The target is the bacterial nucleotide-binding protein CV_2047.

Target sequence: MPSFDVVSEVNKVEVRNALDQANKEVSTRYDFKGSDARIEFNDKEVTLFADTEFQLDQVNDILVNKLSKRSVDVRSLDYGKLEKVSGNKVKKVLKIKEGLDSDLAKKIVKLLKDSKMKVQASIQGEAVRVSGAKRDVLQEAIALLKAEIASDLENGAPLQFNNFRD

Starting binder sequence: GKVRYRARTKSGEVIDVELDRGNFSEEELERFVRRIMDFIEENLDEVSDEDIFHAFNIAYILYRRTKNEKARKALKKLLKILLER

The predicted pose of the binder on its target:
Amino acid sequence: MPSFDVVSEVNKVEVRNALDQANKEVSTRYDFKGSDARIEFNDKEVTLFADTEFQLDQVNDILVNKLSKRSVDVRSLDYGKLEKVSGNKVKKVLKIKEGLDSDLAKKIVKLLKDSKMKVQASIQGEAVRVSGAKRDVLQEAIALLKAEIASDLENGAPLQFNNFRD
Amino acid sequence: GKVRYRARTKSGEVIDVELDRGNFSEEELERFVRRIMDFIEENLDEVSDEDIFHAFNIAYILYRRTKNEKARKALKKLLKILLER
Repeated sequence: MPSFDVVSEVNKVEVRNALDQANKEVSTRYDFKGSDARIEFNDKEVTLFADTEFQLDQVNDILVNKLSKRSVDVRSLDYGKLEKVSGNKVKKVLKIKEGLDSDLAKKIVKLLKDSKMKVQASIQGEAVRVSGAKRDVLQEAIALLKAEIASDLENGAPLQFNNFRD
Repeated sequence: GKVRYRARTKSGEVIDVELDRGNFSEEELERFVRRIMDFIEENLDEVSDEDIFHAFNIAYILYRRTKNEKARKALKKLLKILLER
């Protein structure tokens, strides 16, 4: 039976490379000299540090430029709130989004069920597998997901469609 | 500080625009976004995916901060372009 997977994956290698390049630029720029401006990160989170909110925005601008050069959709980062730290300095935590979250996966399954298309959808870990007898119906399902989920700026996510089988 | 968008077409046309992050009006934001969108839409075949992604990422950060409707419309157009390529 024809099938494909719906995923929301981030290229972590490209993200780490962008973070390294951004952090290197922050560390060498004269306008950050003497400040706490820096980027700390691990596999799950990025933390932007700065002395002021304006400087934090400058750090973020550098990061966004490096992510863009590597074709990384900034929606892959979940921006947290501005937080104060010691000395009236600031930080912002960005969570690296990996995989479809549970609520979004359920929304995708419900959307496909409510569409009455002749497809079956099941949650498989951090992905949704979609199957059906006809390839043209699977393409209609992809178009629906792009229109309702991938293009929803507030409550959606970037989507990729892979693992196509006949 | 400033938010800057710079791109170059294959034919050599250049955009280089800035928005003063520290103090901008809604009108200045909308002009900034409009200039970027005019450039991209007039040069769709000649701008790179990376430059379209950069415009999208900038507009997204600005939209999240301001909820400006013109920034939202620009994001929708840019996303449609990216999804079709």

All structures and binding effects described here were predicted by computation, and none was measured in a laboratory.

## Round 1: R65H

In mutant R65H, predicted binding to the target was preserved. R65, on the binder's second helix, had formed a salt bridge with target D57, whereas the shorter, mostly neutral histidine made no lasting contact. The bridge therefore seemed dispensable, perhaps because binder R21 also paired with target D57 in the starting design. That design remained the running best.

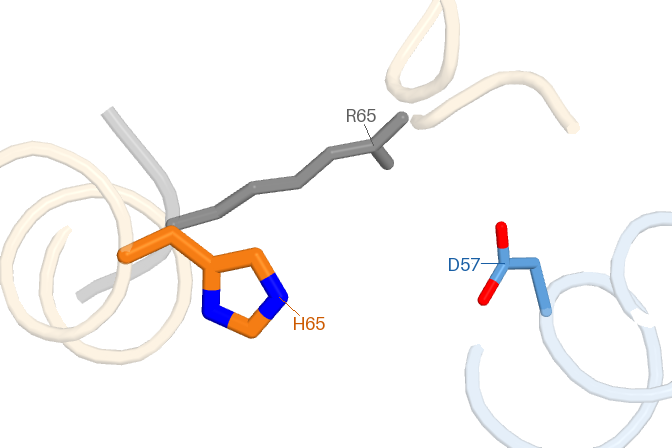
R65H beside target D57, with the old side chain in gray, the new one in orange and the target in blue. The close-ups each come from a single predicted structure, whose polar contacts are dashed; the description keeps to bonds found in a majority of the models.

## Round 2: G22K and N57Y

Next to the running best, the variant with G22K and N57Y was predicted to bind the target worse. In a binder loop, G22 had made no regular contact, and lysine there only grazed target F54. On the second helix, binder N57 had hydrogen-bonded to target S68 and to the backbone of target V72 and V74, while resting against V74.

Tyrosine lay against target V64 and V74 but made none of those bonds, and a new contact between binder L83 and target S151 did not make up the difference. The lost hydrogen bonds were the likely cause, although the two replacements were not tested separately. Neither was kept.

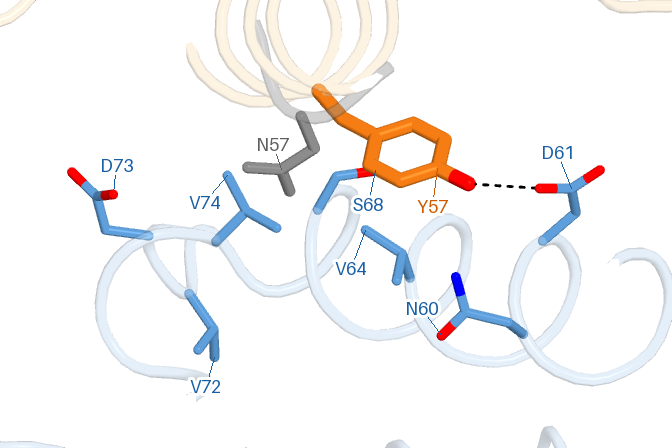
N57Y with nearby target residues, including V64, S68, V72 and V74.

## Round 3: H54V

The replacement H54V matched the running best in predicted binding. Binder H54, on the second helix, had leaned on target S68. Valine held that contact and added one with target K69, which also gained a salt bridge to binder D51. The extra contacts brought no net benefit, so a busier interface was not automatically a better one. H54 stayed.

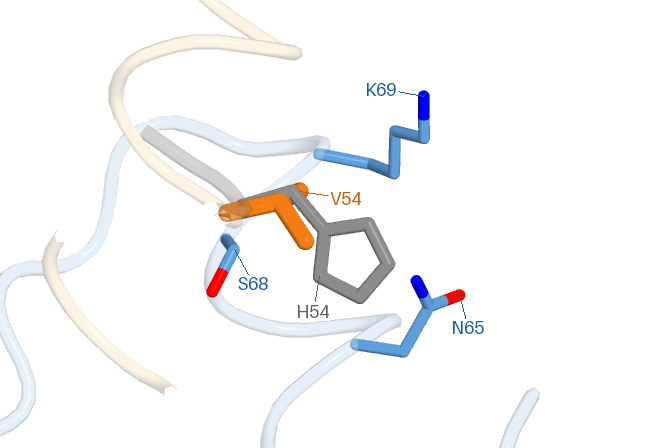
H54V with target N65, S68 and K69.

## Round 4: N57V

Carrying N57V, the design was expected to be a weaker binder than the running best. It could not be placed reliably on the target, so the valine's contacts were unknown. Valine is close to asparagine in size, but its side chain cannot hydrogen-bond to target S68 or the neighbouring backbone. This suggested that the site needed polar groups and that filling the space was not enough. The replacement was dropped.

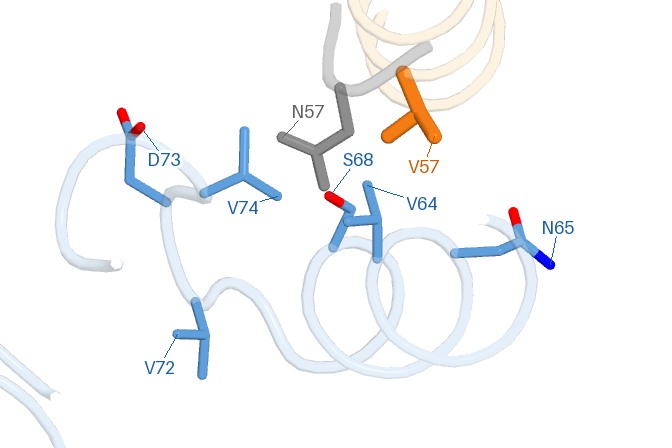
N57V among target residues including S68, V72, D73 and V74.

## Round 5: K2R

With K2R, predicted binding stayed put. Position 2 lay on the binder's first strand, where lysine and arginine alike only brushed target D61. Exchanging one long, positive side chain for another at the fringe of the interface apparently changed little, and K2 was retained.

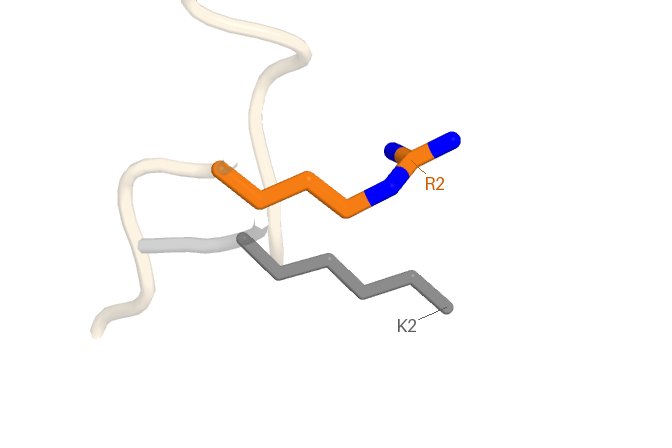
K2R on the binder, with no target residue near enough to be drawn.

## Round 6: I61V

Mutant I61V left computed binding to the target about the same. On the second helix, binder I61 had made glancing contact with target N60, V64, V74 and Y79. Valine, one carbon smaller, still skimmed N60 and V64 but no longer reached the others. Those light contacts seemed to be worth little, and the running best did not change.

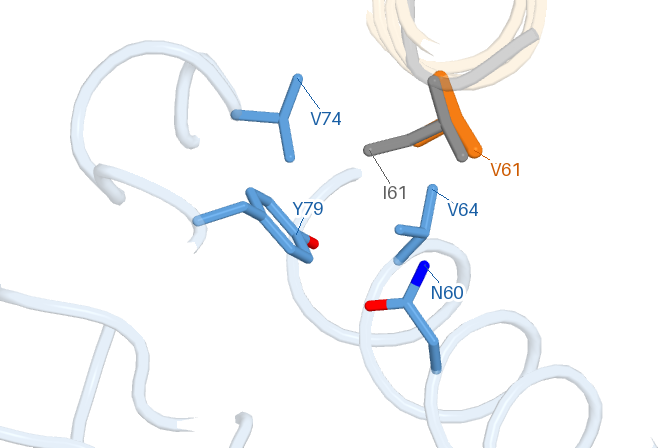
I61V with target N60, V64, V74 and Y79.

## Round 7: N57L and Y60W

Compared with the running best, the variant with N57L and Y60W was predicted to bind far worse. No dependable model of the complex emerged, leaving only the old contacts on the second helix as a guide. Leucine could not have supplied the side-chain hydrogen bonds of binder N57. Binder Y60 had lain against target V74 and R75, where the larger tryptophan may have fitted poorly. Since Y60W was never tried alone, its share of the loss was unknown. Both replacements were discarded.

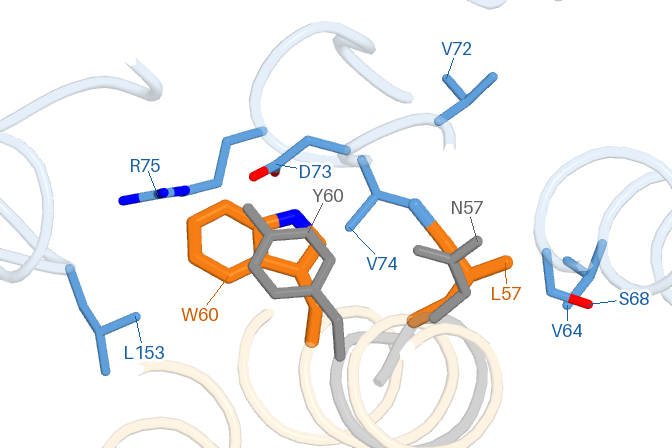
N57L and Y60W with target residues including S68, V72, V74, R75 and L153.

## Round 8: F53N and L83E

The pair F53N and L83E outperformed the running best in the predictions. On the second helix, binder F53 had covered target loop residues S71, V72 and D73. Asparagine kept the contact with S71 and formed a hydrogen bond to the backbone of V72. On the third helix, binder L83 had rested on target A150, while glutamate instead lightly touched target K146.

An amide plausibly suited the loop's accessible backbone, and a negative charge plausibly suited the nearby lysine, but the gain could not be assigned to either replacement. Both were carried forward in the new running best.

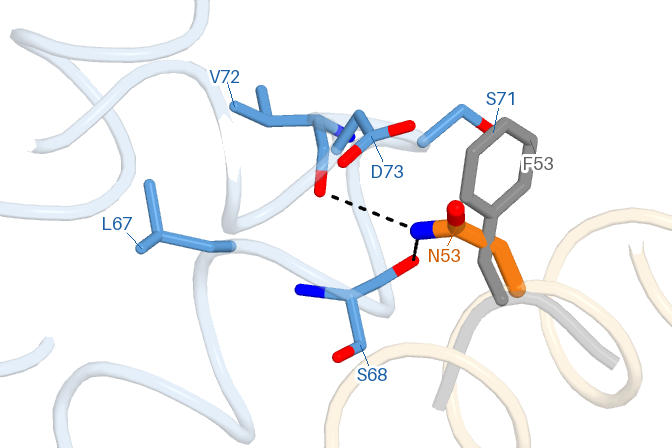
F53N with target L67, S68, S71, V72 and D73.

## Round 9: R64F

With R64F in place, the binder was predicted to hold the target more weakly than the running best did. Binder R64, on the second helix, had lain against target Y79, and phenylalanine found no stable partner. An aromatic ring can pair well with tyrosine, but here the reach and flexibility of arginine, or its charge, may have mattered more. R64 was retained.

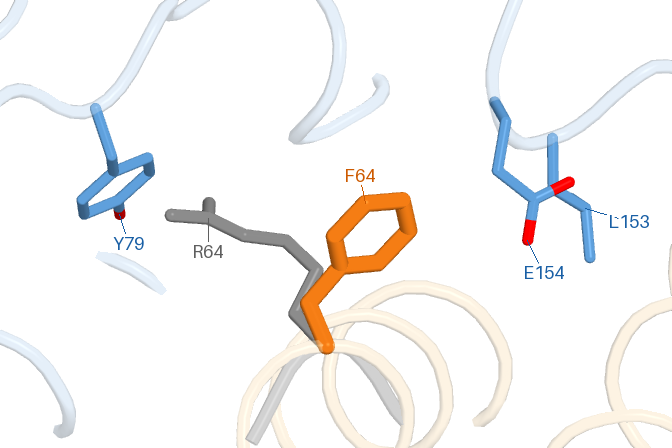
R64F with target Y79, L153 and E154.

## Round 10: N57D

With N57D, predicted binding went down sharply. The variant had no trustworthy bound arrangement from which to read contacts. Aspartate has nearly the shape of asparagine, but it carries a negative charge and lacks the amide NH2 that can donate a hydrogen bond to a backbone carbonyl.

A need for a precisely placed amide would also fit the earlier variants with tyrosine, valine or leucine here. Burying a charge close to target D73 may have added a further penalty. The binder kept N57.

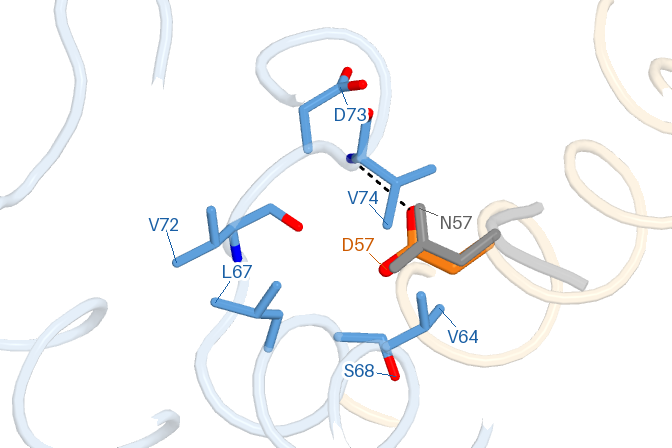
N57D with target residues including S68, V72, D73 and V74.

## Round 11: A59L

In mutant A59L, modelled binding to the target was enhanced. Neither alanine nor leucine at this position on the second helix made a persistent contact with the target, so the contacts did not explain the gain. One possibility was that the larger side chain improved packing within the binder and steadied the helix. A59L joined F53N and L83E in the running best.

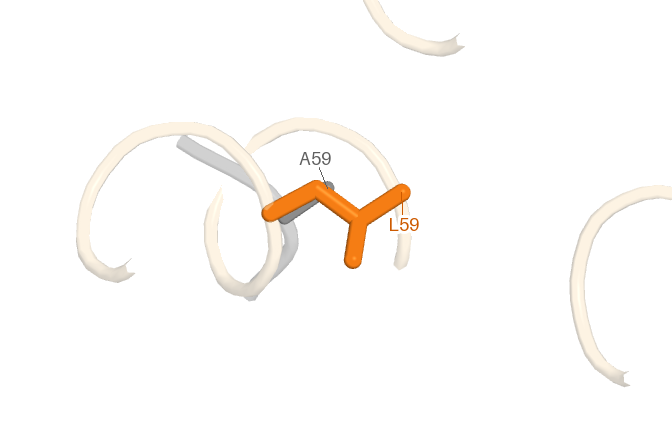
A59L on the binder, with no target residue close enough to appear.

## Round 12: E83R

Set beside the running best, the E83R variant bound worse in the predictions. In the running best, binder E83 now lay against target K146 and formed a salt bridge with it. Arginine still touched K146 and gained a hydrogen bond to target S151, while binder K76 came into contact with target L153. However, a positive charge now faced the lysine, and the change from attraction to repulsion probably outweighed those additions. E83 stayed.

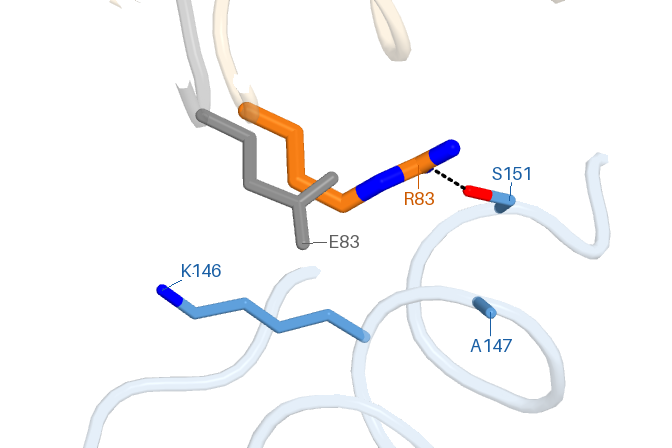
E83R with target K146, A147 and S151.

## Round 13: F56P and I61K

Together, F56P and I61K fell far below the running best in predicted binding. Binder F56 had sat against target D73, R75 and L153, and binder I61 by now rested on target V64 and V74. The variant's position on the target was too uncertain to show new contacts.

Proline removed a broad aromatic surface and, lacking a backbone NH, probably disturbed the second helix. Lysine put a charge where a nonpolar side chain had faced the target's valines. Either change or both could have caused the loss, and neither was kept.

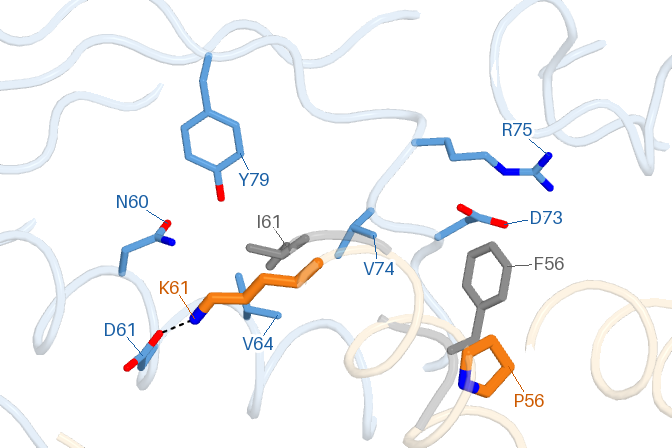
F56P and I61K with target residues including V64, D73, V74 and R75.

## Round 14: N53Q

Carrying N53Q, the design was predicted to be a stronger binder than the running best. By this stage binder N53 touched only target S71, and its earlier backbone hydrogen bond was no longer seen. Glutamine, longer by one methylene group, extended across target S71, V72 and D73.

The original phenylalanine had reached the same residues, so glutamine may have helped by restoring that coverage with a flexible, polar side chain. Those two were never compared in an otherwise identical binder. Q53 entered the running best alongside L59 and E83.

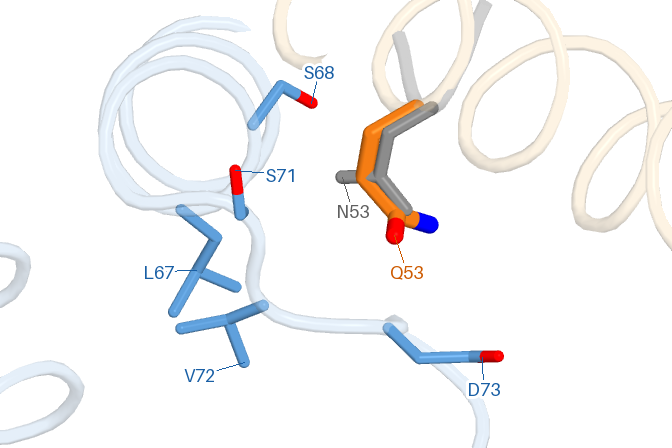
N53Q with target L67, S68, S71, V72 and D73.

## Round 15: Y63F

After Y63F, computed binding held level. Binder Y63, on the second helix, had contacted target L153 and E154 and hydrogen-bonded to E154. Phenylalanine kept the ring contacts but lacked the hydroxyl for that bond.

Elsewhere, binder Y60 gained a hydrogen bond to the backbone of target L153, binder R72 formed a salt bridge with target E154, and binder Q53 lost touch with target D73. Either the hydroxyl contributed little or these shifts compensated for it. Y63 was retained.

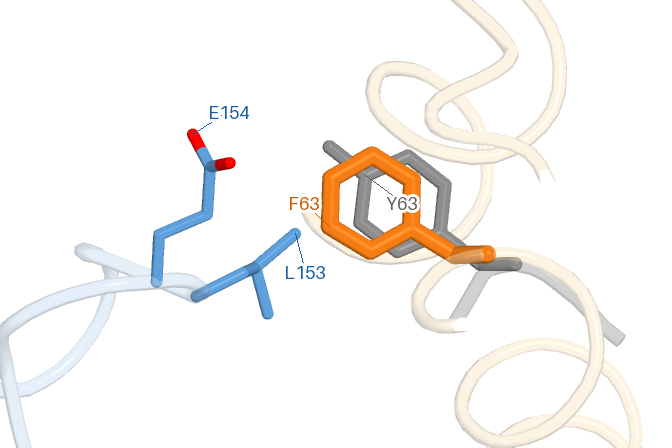
Y63F with target L153 and E154.

## Round 16: L79E

In mutant L79E, predicted binding was essentially unchanged. On the third helix, binder L79 had nestled against target R75 and S151. Glutamate exchanged those contacts for a salt bridge with R75, and binder Y60 lost its contact with target L153. The new charge pair seemed roughly to offset the lost packing, and the running best kept L79.

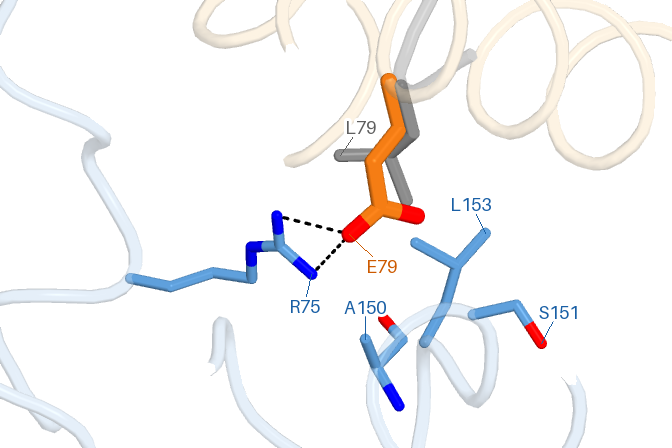
L79E with target R75, A150, S151 and L153.

## The best design and what the target favored

The best design overall was the one from round 14. It differed from the start by F53Q, A59L and L83E, was predicted to bind far better, and had a confidently modelled interface.

Final binder sequence: GKVRYRARTKSGEVIDVELDRGNFSEEELERFVRRIMDFIEENLDEVSDEDIQHAFNILYILYRRTKNEKARKALKKLLKILEER

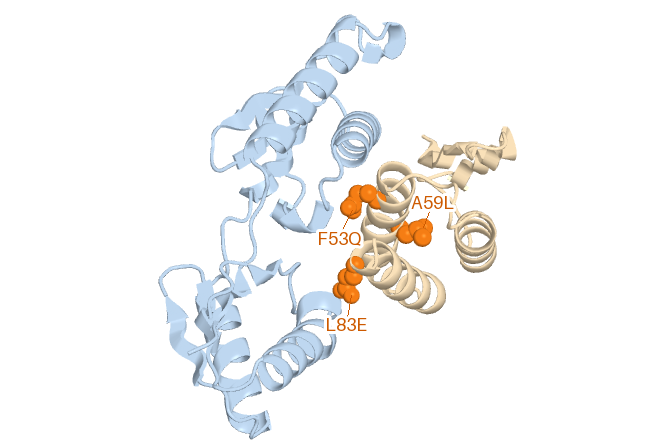
The whole final complex, with the target in pale blue, the binder in pale orange and the side chains that differ from the start as orange spheres.

The predictions favored a binder whose second helix lay along the target's stretch from S68 to R75. The clearest preference was for asparagine at binder position 57, hydrogen-bonded to target S68 and the backbone of V72 and V74. Around it, binder F56 and Y60 presented aromatic rings to target R75 and L153, and binder I61 offered a nonpolar surface to target V64. Glutamine was preferred over asparagine at binder position 53, and leucine over alanine at 59, which had no direct hold on the target.

Toward the edges, the predictions favored glutamate over arginine at binder position 83, near target K146, and arginine over phenylalanine at 64. Binder R21 and K67 formed salt bridges with target D61 and E154 respectively, although their importance was not tested. Binder positions 2, 54, 61, 63, 65 and 79 each tolerated a replacement without gaining from it. The predictions argued most strongly against giving up the amide at binder position 57, and against combining a proline at 56 with a lysine at 61, opposite the target's valines.